A nanobody against a Vibrio STAS domain

The binder covers a patch of a STAS domain-containing protein from Vibrio, made up of a strand near the N-terminus, the loops on either side of it and one face of the following helix. The patch mixes exposed backbone, hydrophobic side chains and a few acidic ones.

The target sequence is: MNIKIEFAYLVDHVGVEEAETLLTWMESTPGSSVNLKHCKHVHSAVLQALMYEKPRVTVLPNDPELKQWLSAANIIGKGESSHV

The starting nanobody (VHH) is: QVQLVESGGGLVQAGGSLRLSCAASGYTEDSYHDGWFRQAPGKEREGVAAMEKGGVVILYADSVKGRFTISRDKGKNTVYLQMDSLKPEDTATYYCAAGENGLSLRGYKHWGQGTQVTVSS

Predicted complex (target, then binder):
């Protein structure tokens, strides 16, 4: 069975409870992508999952602190992930 | 006992909109991932949209991204699929599903009966 759900929105506070589910999804979904427009915070376990899997980020977070964290973690480039 | 009942299917012209509802009973939404799946005649069942149990991870198939929106109303214990800009290839039986174990098809243990969506040109 092919589920082929390749795109995710992360919104508000993405806590430790979501880390395993998100990691498992990215591992099983080559070419997965994420929209971070309304994401305000990610738990360190979620950050580690994003650093490891490096999904395509289609929209940068509006939240400036999260944007700085993700840039420092090389999850988004300084301007590179602004392409849709 | 978990029960899922879909409603809102029908016939619609291409470019039109439809809103599916999935009334759930027998569980709290915080305990289950919710998903919408579809199956056209002669095709395998495929994932359309999913919402992780905490409601902060929301997933879409690329084929429906930007056109479909999954949402939840905790007060009514109901999951919705808003379908806009419908195409003939969206024609299928749509199923809502709930499960505890990840977002894979096998992880969804509870399924509705399905509602038919037919998109004509």
């Amino acid at each position: 069975m092919n589920i082929k759900i390749e795109f995710a929105y992360l919104v508000d506070h993405v806590g430790v409870e979501e880390a395993e589910t998100l990691l498992t999804w990215m591992e099983s979904t080559p070419g997965s992508s994420v929209n971070l427009k309304h994401c305000k915070h990610v738990h360190s376990a979620v950050l580690q999952a994003l650093m490891y899997e490096k999904p395509r980020v289609t929209v940068l977070p509006n939240d400036p602190e999260l944007k700085q964290w993700l840039s420092a973690a090389n999850i988004i480039g300084k301007g590179e992930s602004s392409h849709v | 006992q978990v029960q899922l009942v879909e409603s809102g299917g029908g016939l619609v012209q291409a470019g039109g909109s439809l809103r599916l509802s999935c009334a759930a009973s027998g569980y709290t939404e915080d305990s289950y991932h919710d998903g919408w799946f579809r199956q056209a005649p002669g095709k395998e069942r495929e994932g359309v949209a999913a919402m992780e149990k905490g409601g902060v991870v929301i997933l879409y198939a690329d084929s429906v991204k930007g056109r479909f929106t999954i949402s939840r109303d905790k007060g009514k214990n109901t999951v919705y699929l808003q379908m806009d800009s419908l195409k003939p290839e969206d024609t299928a039986t749509y199923y809502c599903a709930a499960g505890e174990n990840g977002l894979s098809l096998r992880g969804y243990k509870h399924w509705g009966q399905g509602t038919q969506v037919t998109v004509s040109s």

Residues are numbered sequentially along each chain, without an antibody numbering scheme. At the start, the binder's V56, I58 and Y60 form backbone hydrogen bonds along the target's stretch from E6 to V11, while CDR2 and CDR3 side chains meet the helix. Each mutant is compared with the baseline, the best design up to that point. All structures and binding outcomes here come from computer prediction and have not been measured.

The first mutant carries V56G in CDR2. The valine shares a backbone hydrogen bond with the target's V11 and nestles against its V11, V14 and E18. The modelled interaction gets far weaker, and no reliable binding pose emerges. Glycine probably costs both the side-chain packing and the stiffness that holds this backbone in place.

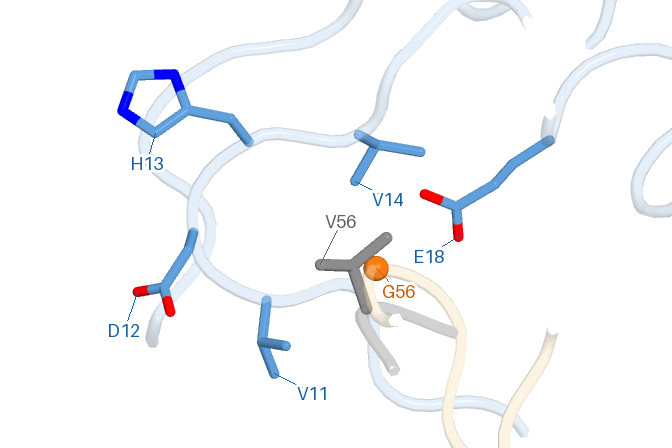
V56G near the target's V11, V14 and E18, with the old side chain in gray, the new one in orange and target residues in blue. Each close-up shows one of several predicted models, with close polar atoms joined by dashes; the text follows the consensus of the predictions, so the two can differ.

Next door, V57L replaces a binder valine that rests on E18 and L22 of the target helix. This mutant ranks higher and becomes the baseline. Leucine keeps those contacts and adds the target's L10 and T21, although the binder's L105 leaves the target's M1. The longer side chain seems to fill the space between strand and helix more fully.

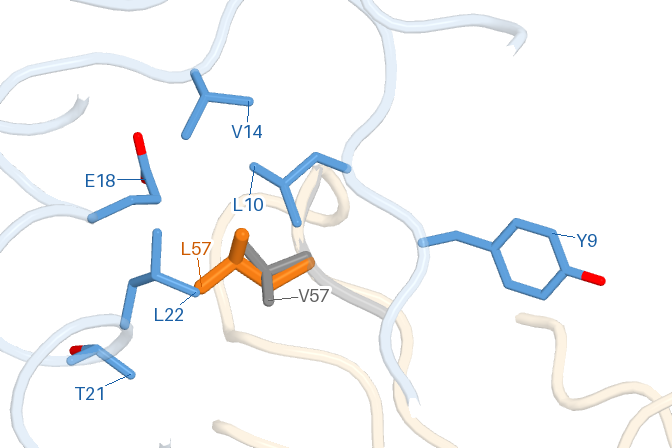
V57L among the target's L10, E18, T21 and L22.

L57W puts tryptophan in place of that leucine, which touches the target's L10, E18, T21 and L22. The substitution is predicted to be severely damaging. The model cannot place the binder with confidence, so there are no new contacts to read, but a broad, rigid ring may simply be too large for this space.

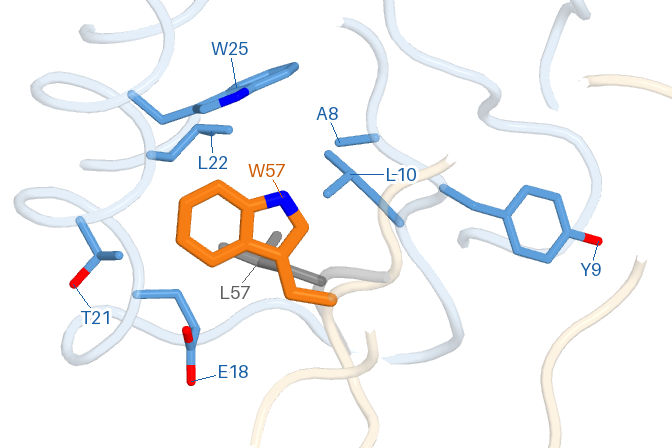
L57W with the target's L10, E18, T21, L22 and W25.

V56A trims the binder valine lying against the target's V11, V14 and E18 to a methyl group. The modelled interface deteriorates sharply. Alanine retains the backbone bond to V11 and still touches V14 and E18, but no longer packs against V11. The hydrogen bond alone is apparently not enough.

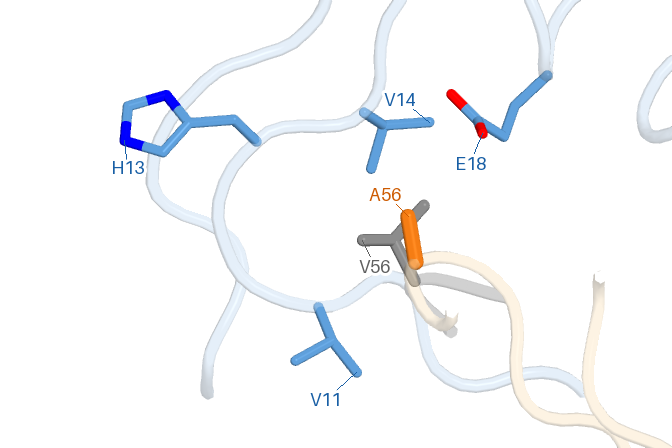
V56A beside the target's V11, V14 and E18.

With L57M, the binder leucine between the target's L10, E18, T21 and L22 becomes methionine. The modelled interaction gets stronger, and M57 is carried forward. It touches the same residues as leucine, so the contacts do not explain the gain. Perhaps a slender, flexible chain settles more comfortably here than a branched one or a ring.

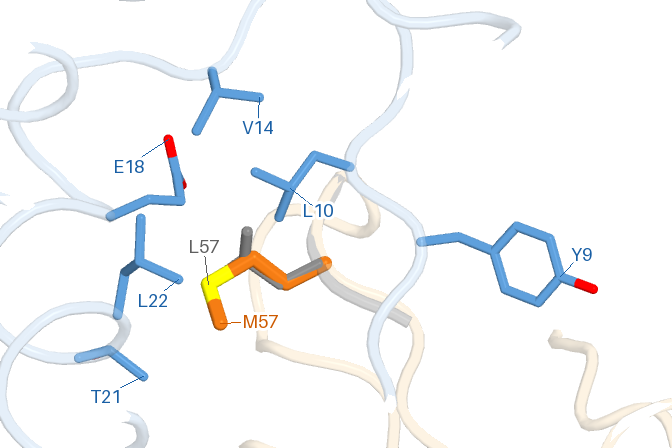
L57M surrounded by the target's L10, E18, T21 and L22.

V56A is now made on the M57 baseline, where the valine still meets the target's V11, V14 and E18. The mutant ranks far lower. As before, the backbone bond survives and the packing on V11 disappears, while the binder's R45 gains a contact with the target's M1. Methionine at 57 evidently does not make up for a smaller neighbour.

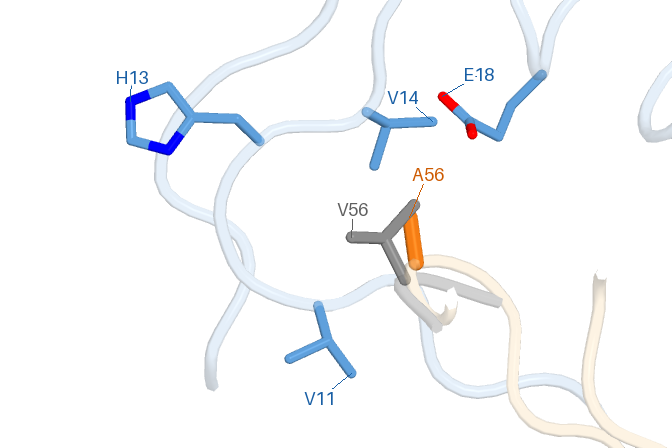
V56A on the M57 baseline, with the target's V11, V14 and E18.

In CDR3, L103S swaps a leucine that leans on the target's T21 for a small polar residue. The modelled interaction becomes much weaker. Serine touches the target's E20 and makes a hydrogen bond to T21 involving backbone. Elsewhere, the binder's L105 moves against T21, and its F37 and W111 meet the target's M1. These new contacts seem a poor exchange for leucine's hydrophobic cover of the helix.

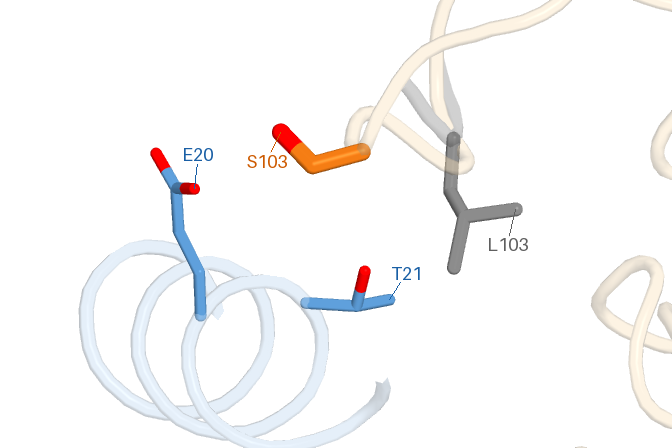
L103S by the target's E20 and T21, with the old binder laid onto the new pose.

L103A replaces the same leucine on the target's T21 with a small nonpolar residue. It is predicted to be damaging, though less so than serine. Alanine only grazes T21, and the binder's F37, L105 and W111 pick up the same contacts as in the serine mutant. Together, the two results suggest that bulk matters here and that polarity adds a further cost.

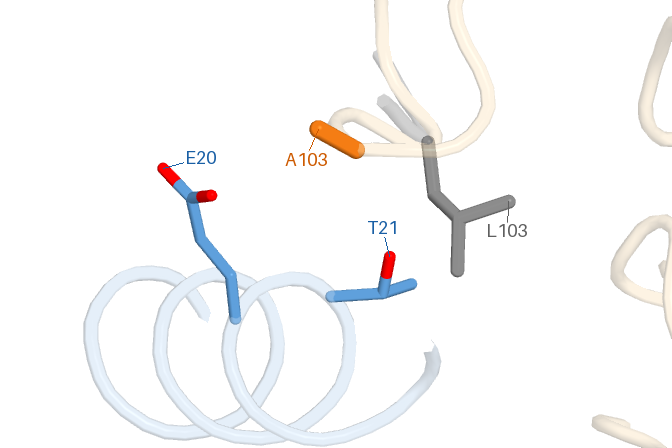
L103A by the target's E20 and T21, with the old binder superimposed on the new pose.

R106Y changes a CDR3 arginine that has no consistent contact with the target. The substitution is predicted to be tolerated, with no real change in rank, and the baseline keeps arginine. Tyrosine just brushes the target's M1, so this position probably lies too far out for either side chain to contribute much.

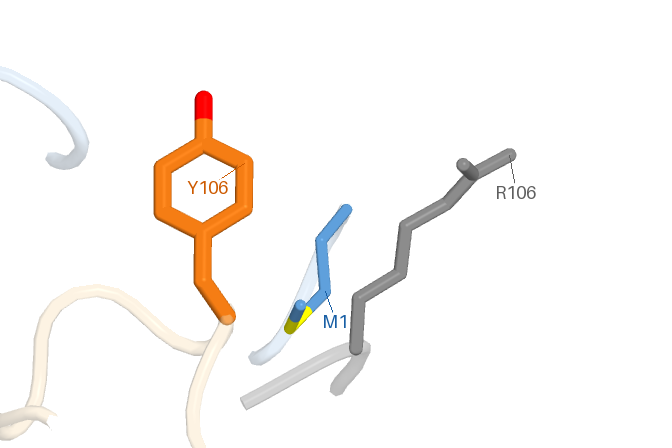
R106Y near the target's M1, with the old binder overlaid on the new pose.

V56S introduces a hydroxyl where the binder's valine sits against the target's V11, V14 and E18. The result is a large deterioration of the modelled interface. Serine holds the backbone bond to V11 but packs only on V14. A small polar group is likely a poor partner for the target's valines.

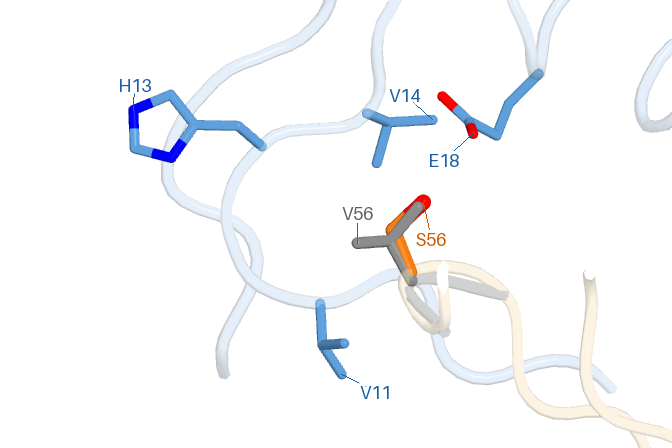
V56S next to the target's V11, V14 and E18.

I58W enlarges a CDR2 residue whose steady contact in this baseline is a backbone hydrogen bond with the target's Y9. The mutant ranks about level with the baseline and is not kept. Tryptophan preserves the bond and adds packing on the target's Y9 and V11. The position seems to act mainly through its backbone, with room for a ring but little reward for one.

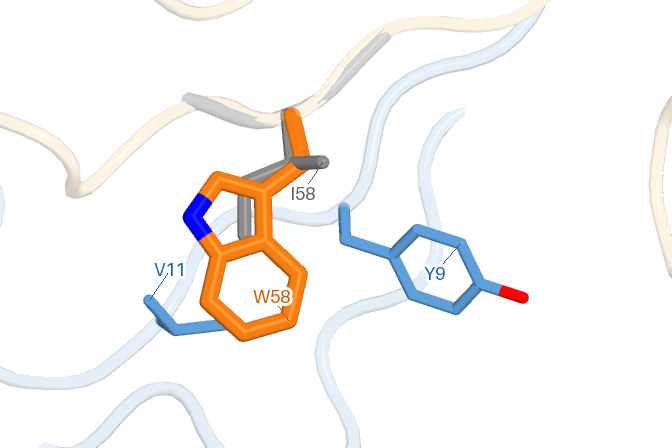
I58W alongside the target's Y9 and V11.

V56G is tried on the M57 baseline, removing the binder side chain that touches the target's V11, V14 and E18. The prediction is of heavy damage. Once again the model finds no dependable pose, which suggests that the need for this valine persists whether valine or methionine sits beside it.

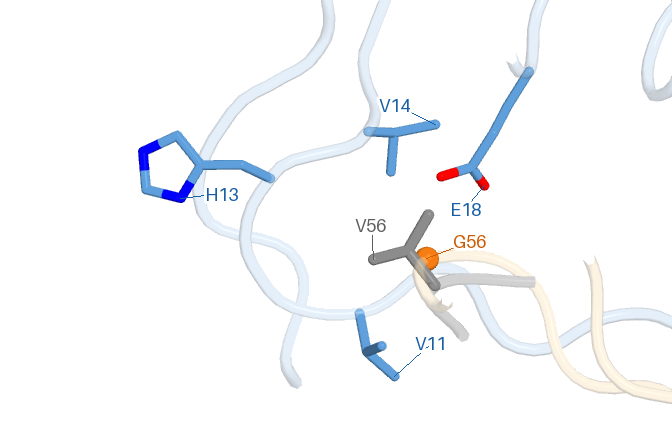
V56G on the M57 baseline, with the target's V11, V14 and E18.

V56T keeps the shape of the valine that contacts the target's V11, V14 and E18, but turns one methyl into a hydroxyl. It ranks lower, by a smaller margin than glycine, alanine or serine. Threonine keeps the backbone bond to V11 and loses all steady packing, so contacts do not account for the milder penalty. Like valine, it branches at the beta carbon, which favors an extended backbone. The position may need both that shape and a nonpolar surface.

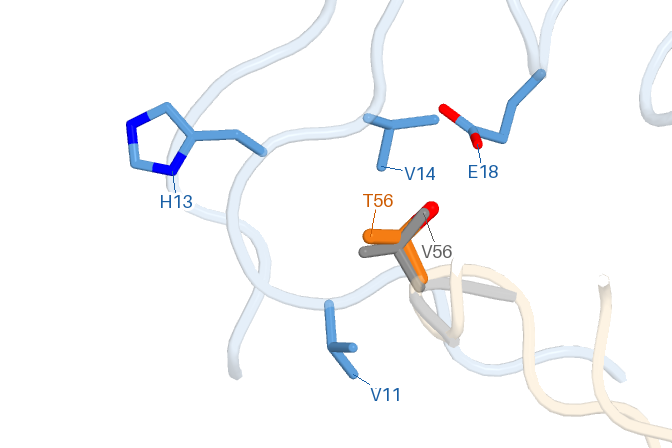
V56T close to the target's V11, V14 and E18.

G54P alters a CDR2 glycine that lightly touches the target's E18. The modelled interaction weakens greatly. Proline makes no lasting contact with the target, although the binder's L103 now reaches the target's W25. So small a lost contact hardly explains the drop. More likely, proline's ring restricts the backbone and distorts the turn leading into V56.

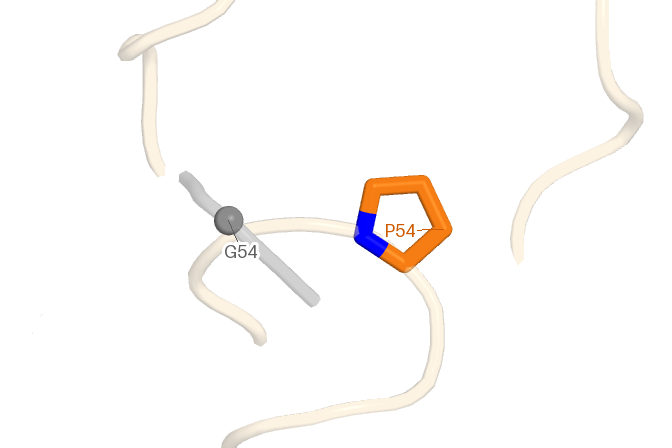
G54P with the old binder laid onto the new pose and no target residue near enough to be drawn.

E52T replaces a CDR2 glutamate that presses against the target's E18, putting two negative charges close together. The modelled interface improves, and this mutant becomes the baseline. Threonine forms a hydrogen bond to E18, so a likely repulsion gives way to a favorable polar contact. The binder's L103 also gains the target's W25, while M57 lets go of E18 and T21. Charge relief and the new bond arrive together, so their shares cannot be separated.

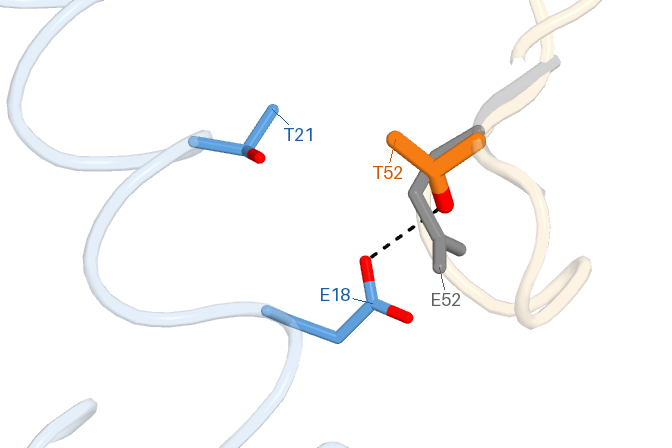
E52T facing the target's E18 and T21.

G54K places a positive charge at the binder glycine that skims the target's E18. The modelled interaction stays about the same, and glycine is retained. Lysine makes only glancing contact with the target's E17 and E18, with no steady salt bridge. Since lysine fits, proline's penalty probably reflects its backbone constraint more than a strict need for glycine.

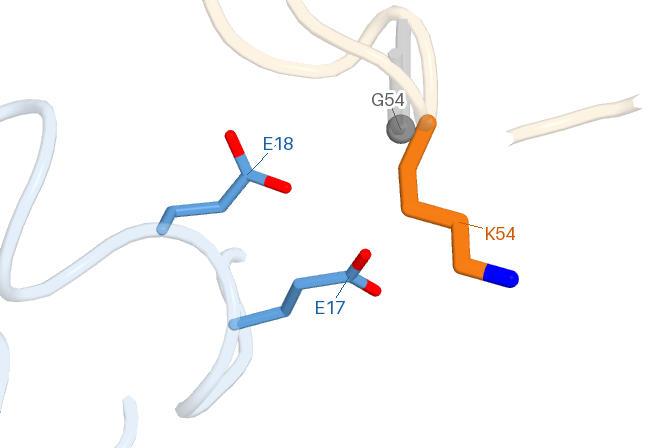
G54K near the target's E17 and E18.

S104W puts a large ring on a CDR3 serine that has only faint contact with the target's I3. It is predicted to be tolerated without benefit, and the baseline stands. Tryptophan lies against the target's T24 and S28, and the binder's L105 regains the target's M1, but L103 loses the target's W25. The gains and the loss may roughly cancel.

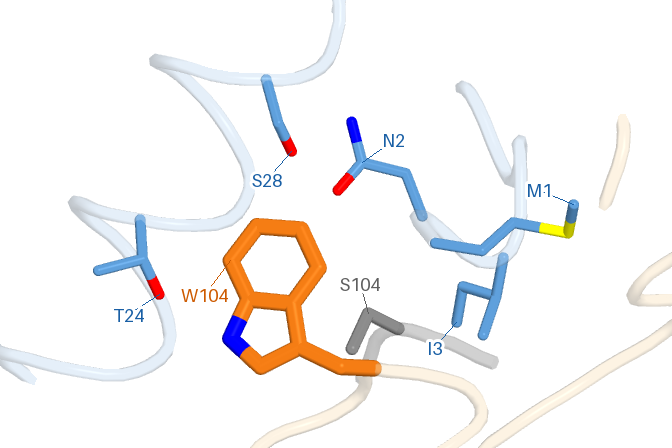
S104W with the target's M1, I3, T24 and S28.

The best design overall carries E52T and V57M. It ranks far higher than the starting nanobody, and its interface is predicted with confidence.

Its sequence is: QVQLVESGGGLVQAGGSLRLSCAASGYTEDSYHDGWFRQAPGKEREGVAAMTKGGVMILYADSVKGRFTISRDKGKNTVYLQMDSLKPEDTATYYCAAGENGLSLRGYKHWGQGTQVTVSS

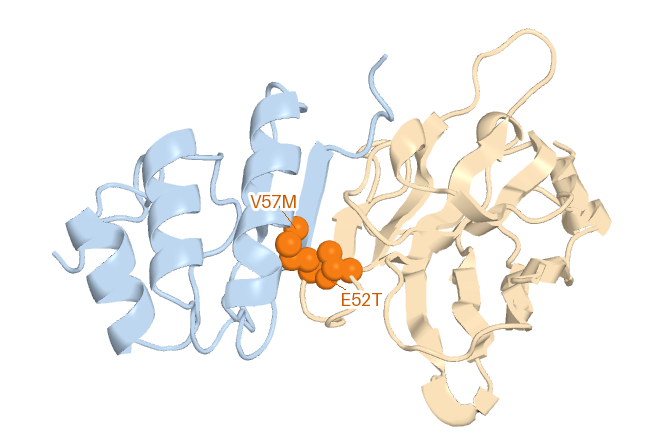
The whole final complex, with the target in pale blue, the binder in pale orange and the side chains that differ from the start as orange spheres.

The predictions favor a binder that pairs its backbone with the target's strand and adjoining loop, through V56, I58 and Y60, and sets well-fitted hydrophobic side chains beside that pairing. Binder position 56 does best with valine against the target's V11, V14 and E18. Position 57 prefers a long, flexible side chain against the target's L10 and L22, with methionine the best of those tried. Position 103 favors a bulky nonpolar residue such as leucine over the target's T21, and position 52 a neutral hydrogen-bonding partner such as threonine for the target's E18. The binder's L59 against the target's I5, A8 and W25, and its F37 and L105 against I3, also belong to the modelled interface, though they are untested.

The predictions argue against small or polar residues at binder positions 56 and 103, tryptophan at 57, proline at 54 and a negative charge at 52. Aromatic rings at 58, 104 and 106 and lysine at 54 are tolerated but bring no predicted gain, so extra contact at the edges counts for less than a good fit between the target's strand and helix.